# An antibody Fv against a bacterial helix-turn-helix domain

The binder covers a surface of a bacterial helix-turn-helix domain protein formed by parts of two helices, the highly charged loop between them, and neighbouring strand residues leading into the C-terminal tail. All structures and effects described here are computational predictions, judged at the binding interface, and none has been measured.

Target sequence: MKAARLETSPRLQRVLDYLSDGREHSTLDIVVGASVCAVNSCIAELRANGYHITCRREGDVWLYRLVARAEAA

Starting Fv: VH: EVQLVESGGGLVKPGGSLRLSCAASGFTFSRVAMHWVRQAPGKGLEWVSSINYIGLRTYYADSVKGRFTISRDNSGNSLFLQMNSLRVEDTAVYYCARDADAGDEDLGGVGMLNWGQGTLVTVSS VL: QSVLTQTPSASGTPGQRVTISCSGSRSFFGTNSIYWFQQFPGAAPQLLIYRNTNRLSGVPARFSGSKSDTSASLAISGLRSEDEAHYYCAAYDRFSKREVFGGGTKVTVL

Folding the sequences together gives this model.
Amino acid sequence: MKAARLETSPRLQRVLDYLSDGREHSTLDIVVGASVCAVNSCIAELRANGYHITCRREGDVWLYRLVARAEAA
Amino acid sequence: EVQLVESGGGLVKPGGSLRLSCAASGFTFSRVAMHWVRQAPGKGLEWVSSINYIGLRTYYADSVKGRFTISRDNSGNSLFLQMNSLRVEDTAVYYCARDADAGDEDLGGVGMLNWGQGTLVTVSS
Amino acid sequence: QSVLTQTPSASGTPGQRVTISCSGSRSFFGTNSIYWFQQFPGAAPQLLIYRNTNRLSGVPARFSGSKSDTSASLAISGLRSEDEAHYYCAAYDRFSKREVFGGGTKVTVL
Repeated sequence: MKAARLETSPRLQRVLDYLSDGREHSTLDIVVGASVCAVNSCIAELRANGYHITCRREGDVWLYRLVARAEAA
Repeated sequence: EVQLVESGGGLVKPGGSLRLSCAASGFTFSRVAMHWVRQAPGKGLEWVSSINYIGLRTYYADSVKGRFTISRDNSGNSLFLQMNSLRVEDTAVYYCARDADAGDEDLGGVGMLNWGQGTLVTVSS
Repeated sequence: QSVLTQTPSASGTPGQRVTISCSGSRSFFGTNSIYWFQQFPGAAPQLLIYRNTNRLSGVPARFSGSKSDTSASLAISGLRSEDEAHYYCAAYDRFSKREVFGGGTKVTVL
């Protein structure tokens, strides 16, 4: 999959900003808080841009958390 | 062993300023979000401010926004709270607290895992 | 008014089960995980329960947490005199990006 460049993607910038508290957020939290539709794609593209984002399941929800920025991309 | 030691508390008049410090040891300080939480005498816990380790974003309770500034020095393993324009209602014991290490597979994202002993701030005429 | 509301006190005799409640809106509880802290007189709070039900390592099994749509509970089974303390529920509000504490519950061992 070809990831969008972060610096030219307002949707990726919104998701990154939203996750920058370093806390856990569900898919729905990200939809609402970052105003995006395709959360899975956004997460995959951020990972391709070098961001370390963990994911764990709690019941029926997936919880995402930004752990760190990767070194230079 | 994780240790958090607050200092800088004392007596100050309304409108004055005070700077609190929290010395951290026993963990990788730069991978951990930090918090200040206060407790007025005989009252409950009140969150004051937080600072993360990603982009050093800061967050404040409405009651202190514009008057207090949280900061950190990762090379010196220290957390700070600059308190300006102090009011009588700011009188409290101030605790620093840390989150779990961000990379911890089990506890990552868990807040306020360890606390210091607190430092007393008294704002009085 | 607090986002998280706790009853101010609870009591029991040694060996009894004491339950402490923490309530809030359905939207808040549906979104945010609940933490529980124990605070002895003159001491800092200590984390007991995270992610609604998980005991921190070293916390006795007689402490248990649970959560419903609008409330959370901390239960202390087999109450002991050393359990006399204040107990606080707390949460991180993901949207406002604020930590929130309940008002606290004083547990008295009779």

Numbering runs sequentially along each chain rather than following an antibody scheme. Each candidate is built on, and compared with, the incumbent, meaning the best design so far.

## 1. Light-chain L56P

Light-chain Leu56, in CDR-L2, has no consistent contact with the target. Proline here is predicted to be tolerated. It makes no contact either, which probably explains the indifference, although light-chain Arg94 loses its hydrogen bond to the backbone of target Glu24. The starting design remains the incumbent.

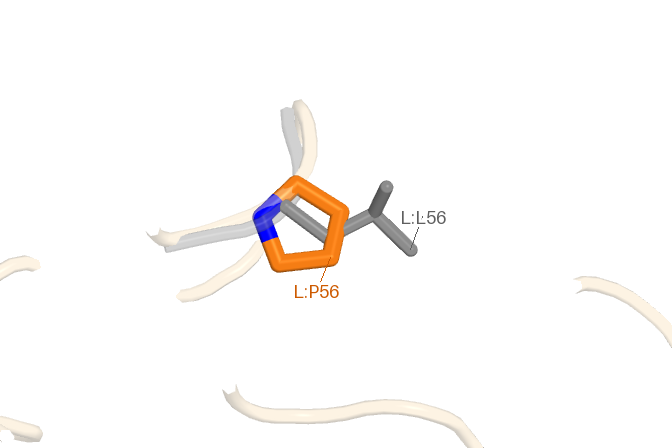
Light-chain L56P, with the old binder overlaid on the new pose, the old side chain gray and the new one orange; target residues, blue in these close-ups, are too distant to appear. Throughout, dashed lines are the polar contacts of just the one model drawn; the description keeps to bonds found in a majority of the models.

## 2. Heavy-chain Y59K, D99Y and G108E

Heavy-chain Tyr59 rests against target Asp21, while in CDR-H3 Asp99 grazes target Arg23 and Gly108 grazes target Glu24 and Arg65. Together the changes are predicted to be damaging and are dropped. Lys59 forms a salt bridge with Asp21, Tyr99 leans on Arg23, and Glu108 only brushes the target. However, the pose shifts and heavy-chain Tyr53 loses target Val67, which may outweigh the new contacts.

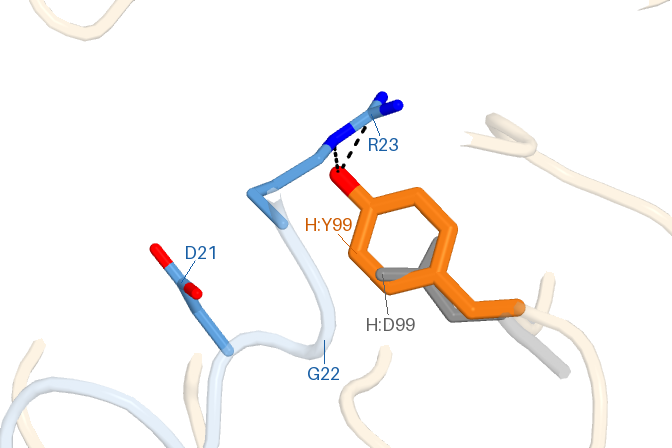
Heavy-chain D99Y near target Asp21, Gly22 and Arg23, with the old binder overlaid on the new pose.

## 3. Light-chain R51Y, Y92D and E99Y

Light-chain Arg51 pairs with target Glu24 and lies against target Arg56. In CDR-L3, Tyr92 hydrogen-bonds to target Asp21 and covers both it and Arg23, while Glu99 pairs with Arg23. This candidate is predicted to be severely damaging, and no reliable pose emerges. Removing salt bridges while placing a carboxylate beside Asp21 plausibly spoils the charge match.

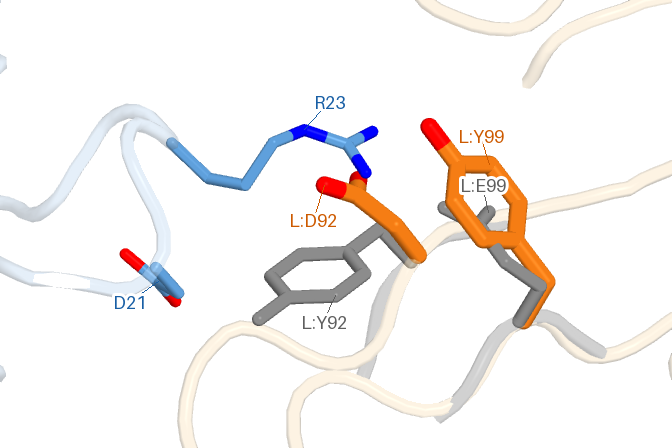
Light-chain Y92D and E99Y overlaid on the earlier pose, beside target Asp21 and Arg23.

## 4. Heavy-chain G111K with light-chain Y35W and F95Y

Heavy-chain Gly111 grazes target Arg23, light-chain Tyr35 hydrogen-bonds to that arginine, and light-chain Phe95 sits on target Val32. The combination is predicted to be highly damaging, leaving the binder's placement uncertain. A lysine and a bulkier ring may repel and crowd Arg23, but the individual effects cannot be separated.

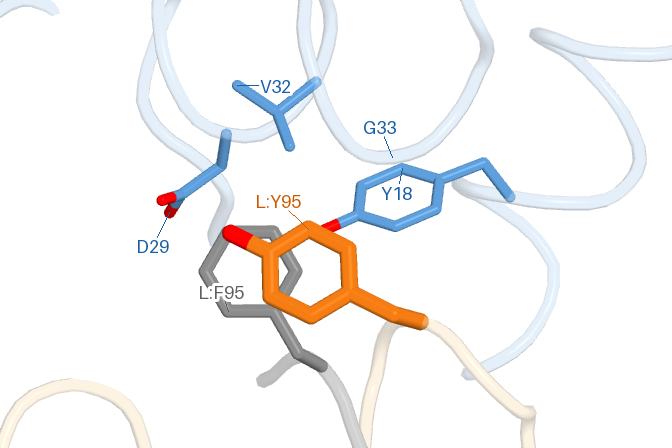
Light-chain F95Y with target Tyr18, Asp29, Val32 and Gly33.

## 5. Light-chain R51G

Light-chain Arg51 forms a salt bridge with target Glu24 but also presses against the like-charged target Arg56. Removing its side chain is predicted to be tolerated, so the incumbent stands. Gly51 has no lasting contact, and the lost attraction may be offset by relieved repulsion. This suggests that losing Arg51 does not by itself explain candidate 3.

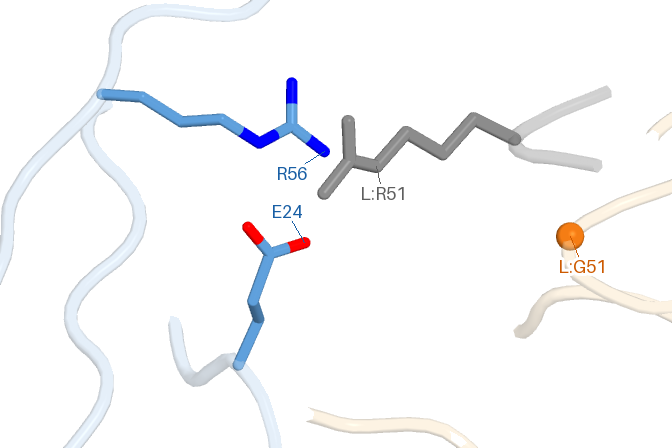
Light-chain R51G with target Glu24 and Arg56.

## 6. Heavy-chain Y53F

In CDR-H2, heavy-chain Tyr53 lies against target Val67 and hydrogen-bonds to its backbone. Deleting the hydroxyl is predicted to be advantageous, and this candidate becomes the incumbent. Phe53 settles on target Gly22, and heavy-chain Asn52 gains a hydrogen bond to the side chain of target Ser20. Glycine leaves the backbone exposed, which may offer the ring a better seat than it had before.

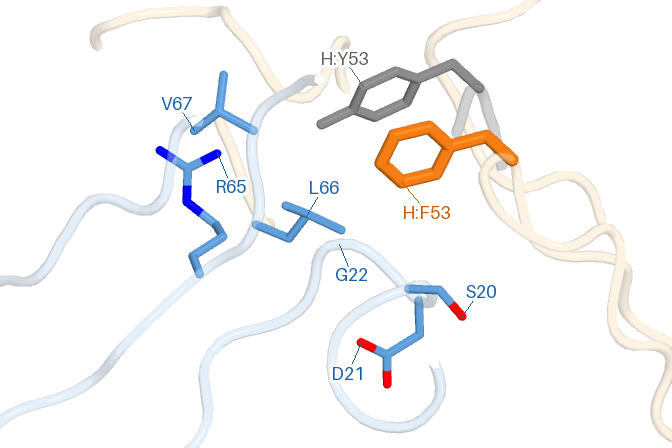
Heavy-chain Y53F with target Ser20, Asp21, Gly22 and Arg65 to Val67.

## 7. Heavy-chain R57T and G103D with light-chain Y92K

Heavy-chain Arg57 pairs with target Asp17, heavy-chain Gly103 skims target Val67, and light-chain Tyr92 spans target Asp21 and Arg23. The set is predicted to be strongly damaging. Thr57 offers Asp17 only a hydrogen bond, and Asp103 brings charge against nonpolar Val67. Lys92 pairs with Asp21 but sits close to positive Arg23. Light-chain Phe95 also loses its incumbent contacts with target Tyr18, Asp29 and Gly33, so several losses may add up.

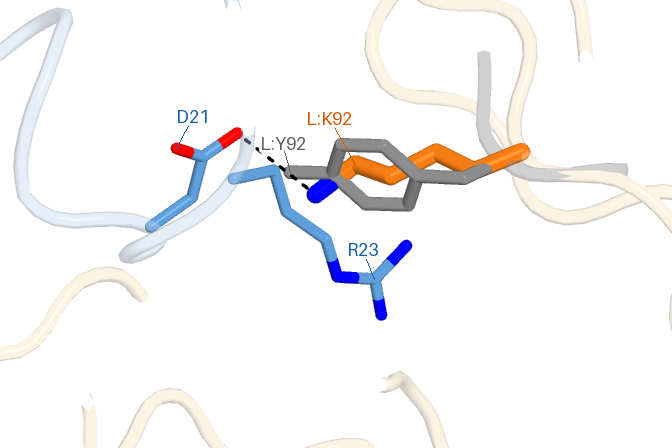
Light-chain Y92K with target Asp21 and Arg23.

## 8. Heavy-chain G109Q with light-chain R94Y and F95H

Heavy-chain Gly109 skims target Gly22, Arg23 and Arg65. Light-chain Arg94 pairs with target Asp29, rests on His25 and hydrogen-bonds to Tyr18 and the Glu24 backbone. Light-chain Phe95 covers target Tyr18, Asp29, Val32 and Gly33. These changes are predicted to be very damaging, and the complex cannot be modelled with confidence. Losing a salt bridge beside a newly polar ring could loosen CDR-L3's hold on the helices.

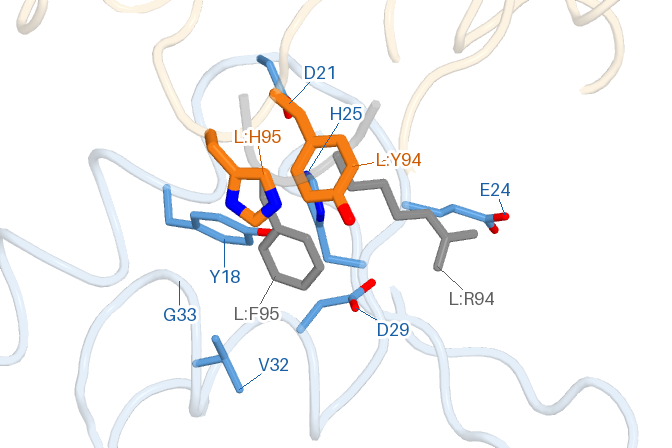
Light-chain R94Y and F95H among target Tyr18, Glu24, His25, Asp29 and Val32.

## 9. Heavy-chain A102P

Heavy-chain Ala102 touches target Val67 and hydrogen-bonds through its backbone to target Arg65. Proline is predicted to be tolerated, and the incumbent keeps alanine. Pro102 preserves those interactions and reaches target Gly22, while light-chain Phe95 loses target Tyr18. The ring appears to fit without a net gain.

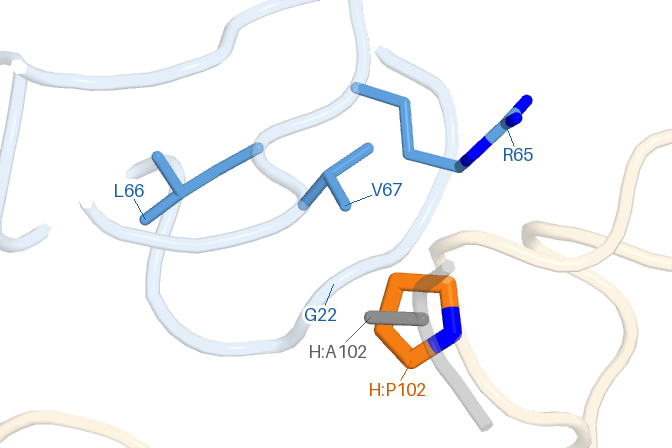
Heavy-chain A102P with target Gly22, Arg65, Leu66 and Val67.

## 10. Heavy-chain G108T

Heavy-chain Gly108 makes only glancing contact with target Arg65. Even so, threonine is predicted to be severely damaging. Thr108 lies against Arg65 and heavy-chain Ile54 gains target Ala68, so the contacts do not explain the loss. CDR-H3 may need a backbone shape, or a clearance, that glycine allows.

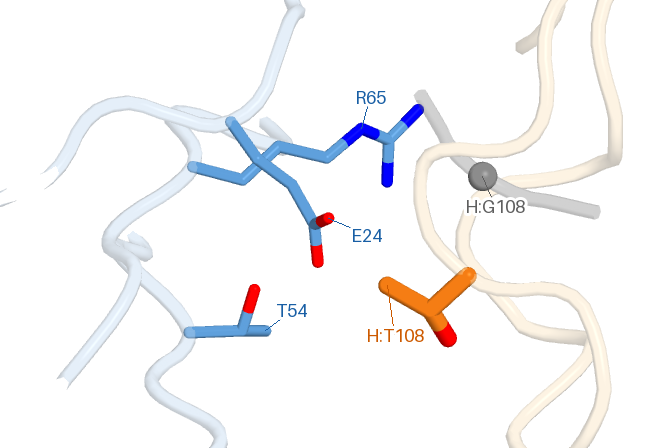
Heavy-chain G108T with target Glu24, Thr54 and Arg65.

## 11. Heavy-chain N52D and F53W with light-chain Y92V

Heavy-chain Asn52 hydrogen-bonds to target Ser20, heavy-chain Phe53 sits on target Gly22, and light-chain Tyr92 engages target Asp21 and Arg23. The result is predicted to be highly damaging. Asp52 lies against Ser20 and like-charged Asp21, Trp53 moves to target Val67, and Val92 scarcely reaches Arg23. Light-chain Phe95 also slips off target Tyr18 and Asp29. Weaker coverage of the target's loop is a likely cause.

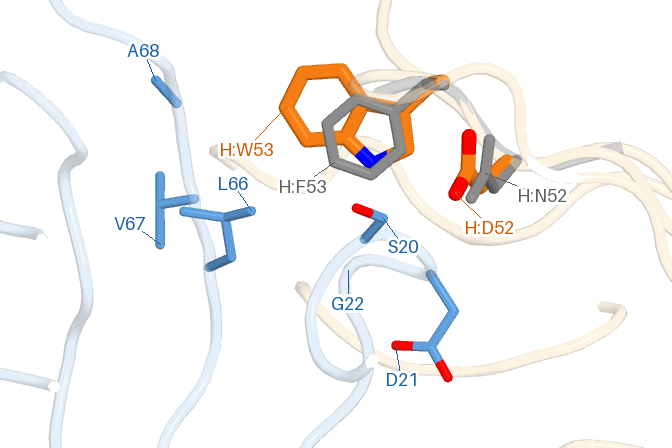
Heavy-chain N52D and F53W with target Ser20 to Gly22 and Leu66 to Ala68.

## 12. Heavy-chain G109L with light-chain Y92R and K97E

Heavy-chain Gly109 skims target Gly22, Arg23 and Arg65. Light-chain Tyr92 and Lys97 both engage target Asp21, the lysine through a salt bridge, and Lys97 also hydrogen-bonds to the backbone of target Tyr18. No dependable pose is found for this candidate, which is predicted to be strongly damaging. Glu97 would face Asp21 and Arg92 would neighbour Arg23, so repulsion is a plausible contributor.

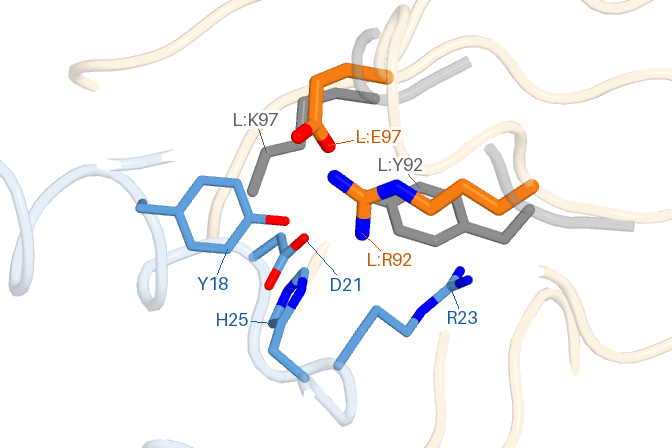
Light-chain Y92R and K97E overlaid on the earlier pose, with target Tyr18, Asp21, Arg23 and His25.

## 13. Heavy-chain R31L and G108E with light-chain R94L

Heavy-chain Arg31 brushes target Val67 and Ala68, heavy-chain Gly108 brushes target Arg65, and light-chain Arg94 pairs with target Asp29. Replacing them is predicted to be severely damaging, with the pose unresolved. Leucine cannot supply the salt bridge, and candidate 10 suggests that losing Gly108 could be costly by itself.

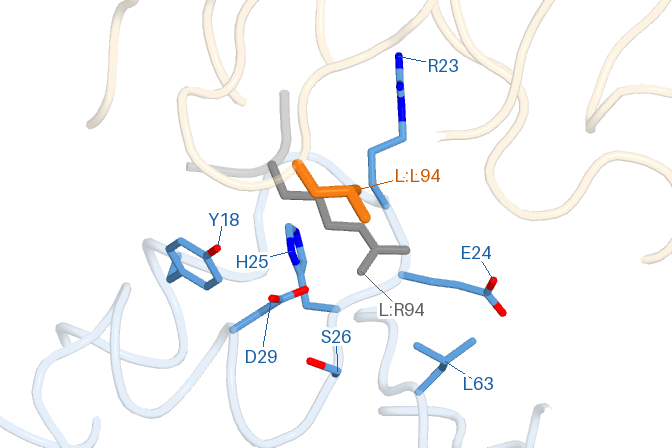
Light-chain R94L with target Tyr18, Glu24, His25 and Asp29.

## 14. Heavy-chain F53W with light-chain Y92L and K97M

Heavy-chain Phe53 rests on target Gly22, while light-chain Tyr92 and Lys97 supply polar partners for target Asp21. This trio is predicted to be very damaging and yields no trustworthy pose. Leucine and methionine cannot satisfy a carboxylate as the old residues do, and tryptophan may add crowding.

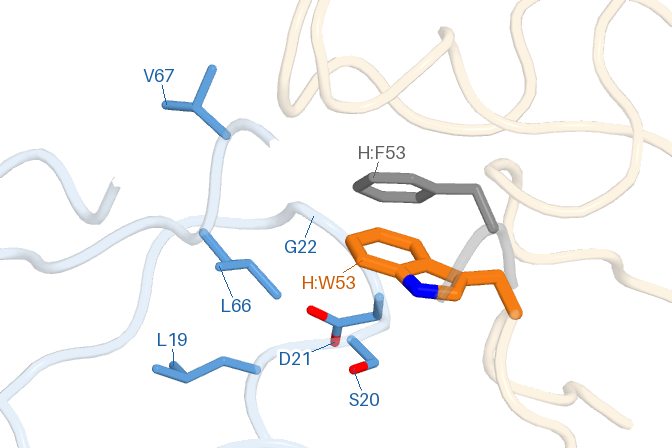
Heavy-chain F53W with target Leu19 to Gly22, Leu66 and Val67.

## 15. Heavy-chain A33H and R57Y with light-chain F95L

Heavy-chain Ala33 grazes target Asp21, heavy-chain Arg57 pairs with target Asp17, and light-chain Phe95 covers the helical patch around target Val32. The candidate is predicted to be damaging. His33 reaches target Gly22 as heavy-chain Phe53 loses it, and Tyr57 hydrogen-bonds to Asp17 in place of the salt bridge. Leu95 merely brushes target Asp29, suggesting that it cannot span the patch as phenylalanine does.

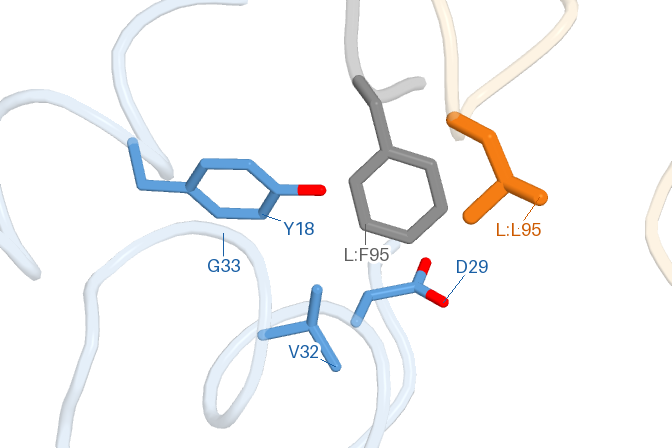
Light-chain F95L with target Tyr18, Asp29, Val32 and Gly33.

## 16. Heavy-chain A33H, R57L and G108E

Heavy-chain Ala33 and Gly108 lightly touch target Asp21 and Arg65, respectively, and heavy-chain Arg57 pairs with target Asp17. The prediction is highly damaging, with no credible placement of the binder. Losing both the Asp17 salt bridge and the sensitive glycine could account for it.

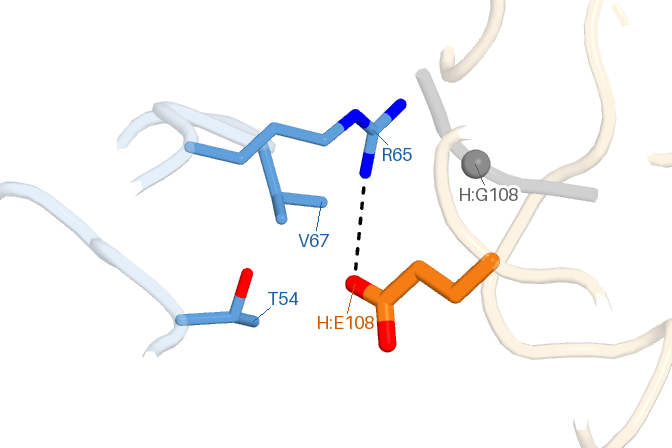
Heavy-chain G108E with target Thr54, Arg65 and Val67.

## 17. Heavy-chain G55L, A102P and V110I

Heavy-chain Gly55 and Val110 have no regular target contact, while heavy-chain Ala102 meets target Arg65 and Val67. These changes are predicted to be advantageous, and all pass into the new incumbent. Leu55 lies across target Leu16, Asp17 and Ser20, Pro102 again adds Gly22, and Ile110 just reaches Arg23. Since proline alone was neutral, the added helix coverage by Leu55 is an attractive explanation, though it is never tested alone.

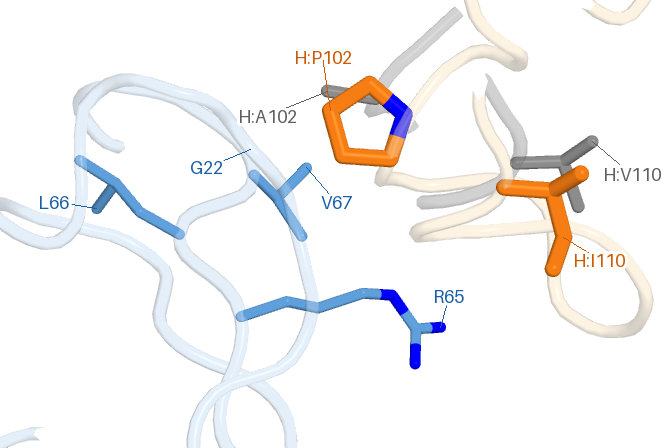
Heavy-chain A102P and V110I with target Gly22, Arg65, Leu66 and Val67.

## 18. Heavy-chain R31H and N52Y with light-chain F29L

Heavy-chain Arg31 skims target Val67 and Ala68, heavy-chain Asn52 hydrogen-bonds to target Ser20, and light-chain Phe29 has no persistent contact. The combination is predicted to be advantageous and takes over as the incumbent. His31 rests on Ala68 and Tyr52 on target Asp21, while Leu29 stays off the target. Heavy-chain Phe53 gains Asp21 and Ala68, and heavy-chain Ile54 gains Ser20. Broader packing may outweigh the lost hydrogen bonds, although no single change can be credited.

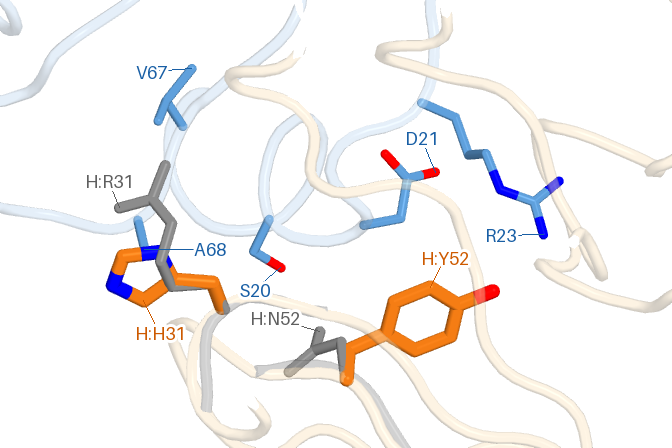
Heavy-chain R31H and N52Y with target Ser20, Asp21, Arg23, Val67 and Ala68.

## The resulting design

Candidate 18 is the best design overall, with a confidently modelled interface and a large predicted improvement over the start. It carries heavy-chain R31H, N52Y, Y53F, G55L, A102P and V110I, plus light-chain F29L.

Final Fv: VH: EVQLVESGGGLVKPGGSLRLSCAASGFTFSHVAMHWVRQAPGKGLEWVSSIYFILLRTYYADSVKGRFTISRDNSGNSLFLQMNSLRVEDTAVYYCARDADPGDEDLGGIGMLNWGQGTLVTVSS VL: QSVLTQTPSASGTPGQRVTISCSGSRSFLGTNSIYWFQQFPGAAPQLLIYRNTNRLSGVPARFSGSKSDTSASLAISGLRSEDEAHYYCAAYDRFSKREVFGGGTKVTVL

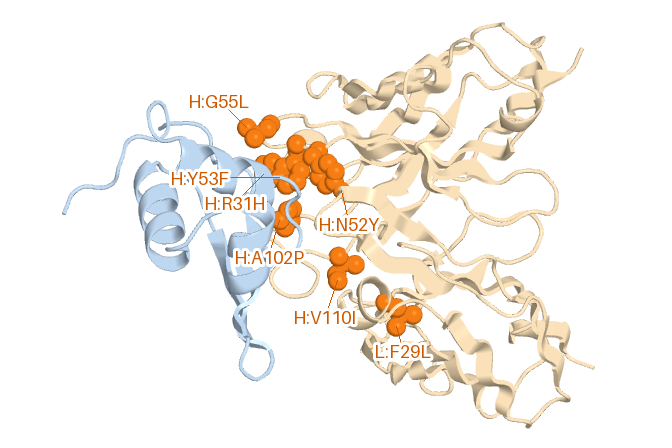
The final complex, with the target pale blue, the binder pale orange and side chains that differ from the start as orange spheres.

## What this target wants

The predictions favor matched partners for the target's charges. Light-chain Tyr92 and Lys97 hold target Asp21, light-chain Glu99 and heavy-chain Asp99 pair with target Arg23, light-chain Arg94 meets target Asp29, and heavy-chain Arg57 meets target Asp17. Neutral tyrosine seems well suited to lying across the opposite charges of Asp21 and Arg23, and light-chain Phe95 to covering the patch around target Val32. Every candidate altering these positions is predicted to be damaging, though always with several changes at once.

The predicted gains come with broader heavy-chain packing: phenylalanine at 53 over target Gly22 and, as parts of combinations, leucine at 55 on the helix, tyrosine at 52 on Asp21 and histidine at 31 on Ala68. Heavy-chain position 102 accepts alanine or proline, and light-chain positions 51 and 56 appear to have room for change.

The predictions argue most directly against replacing heavy-chain Gly108. Less directly, they disfavor tryptophan at heavy-chain 53, acidic side chains beside target Asp21 and basic ones beside target Arg23.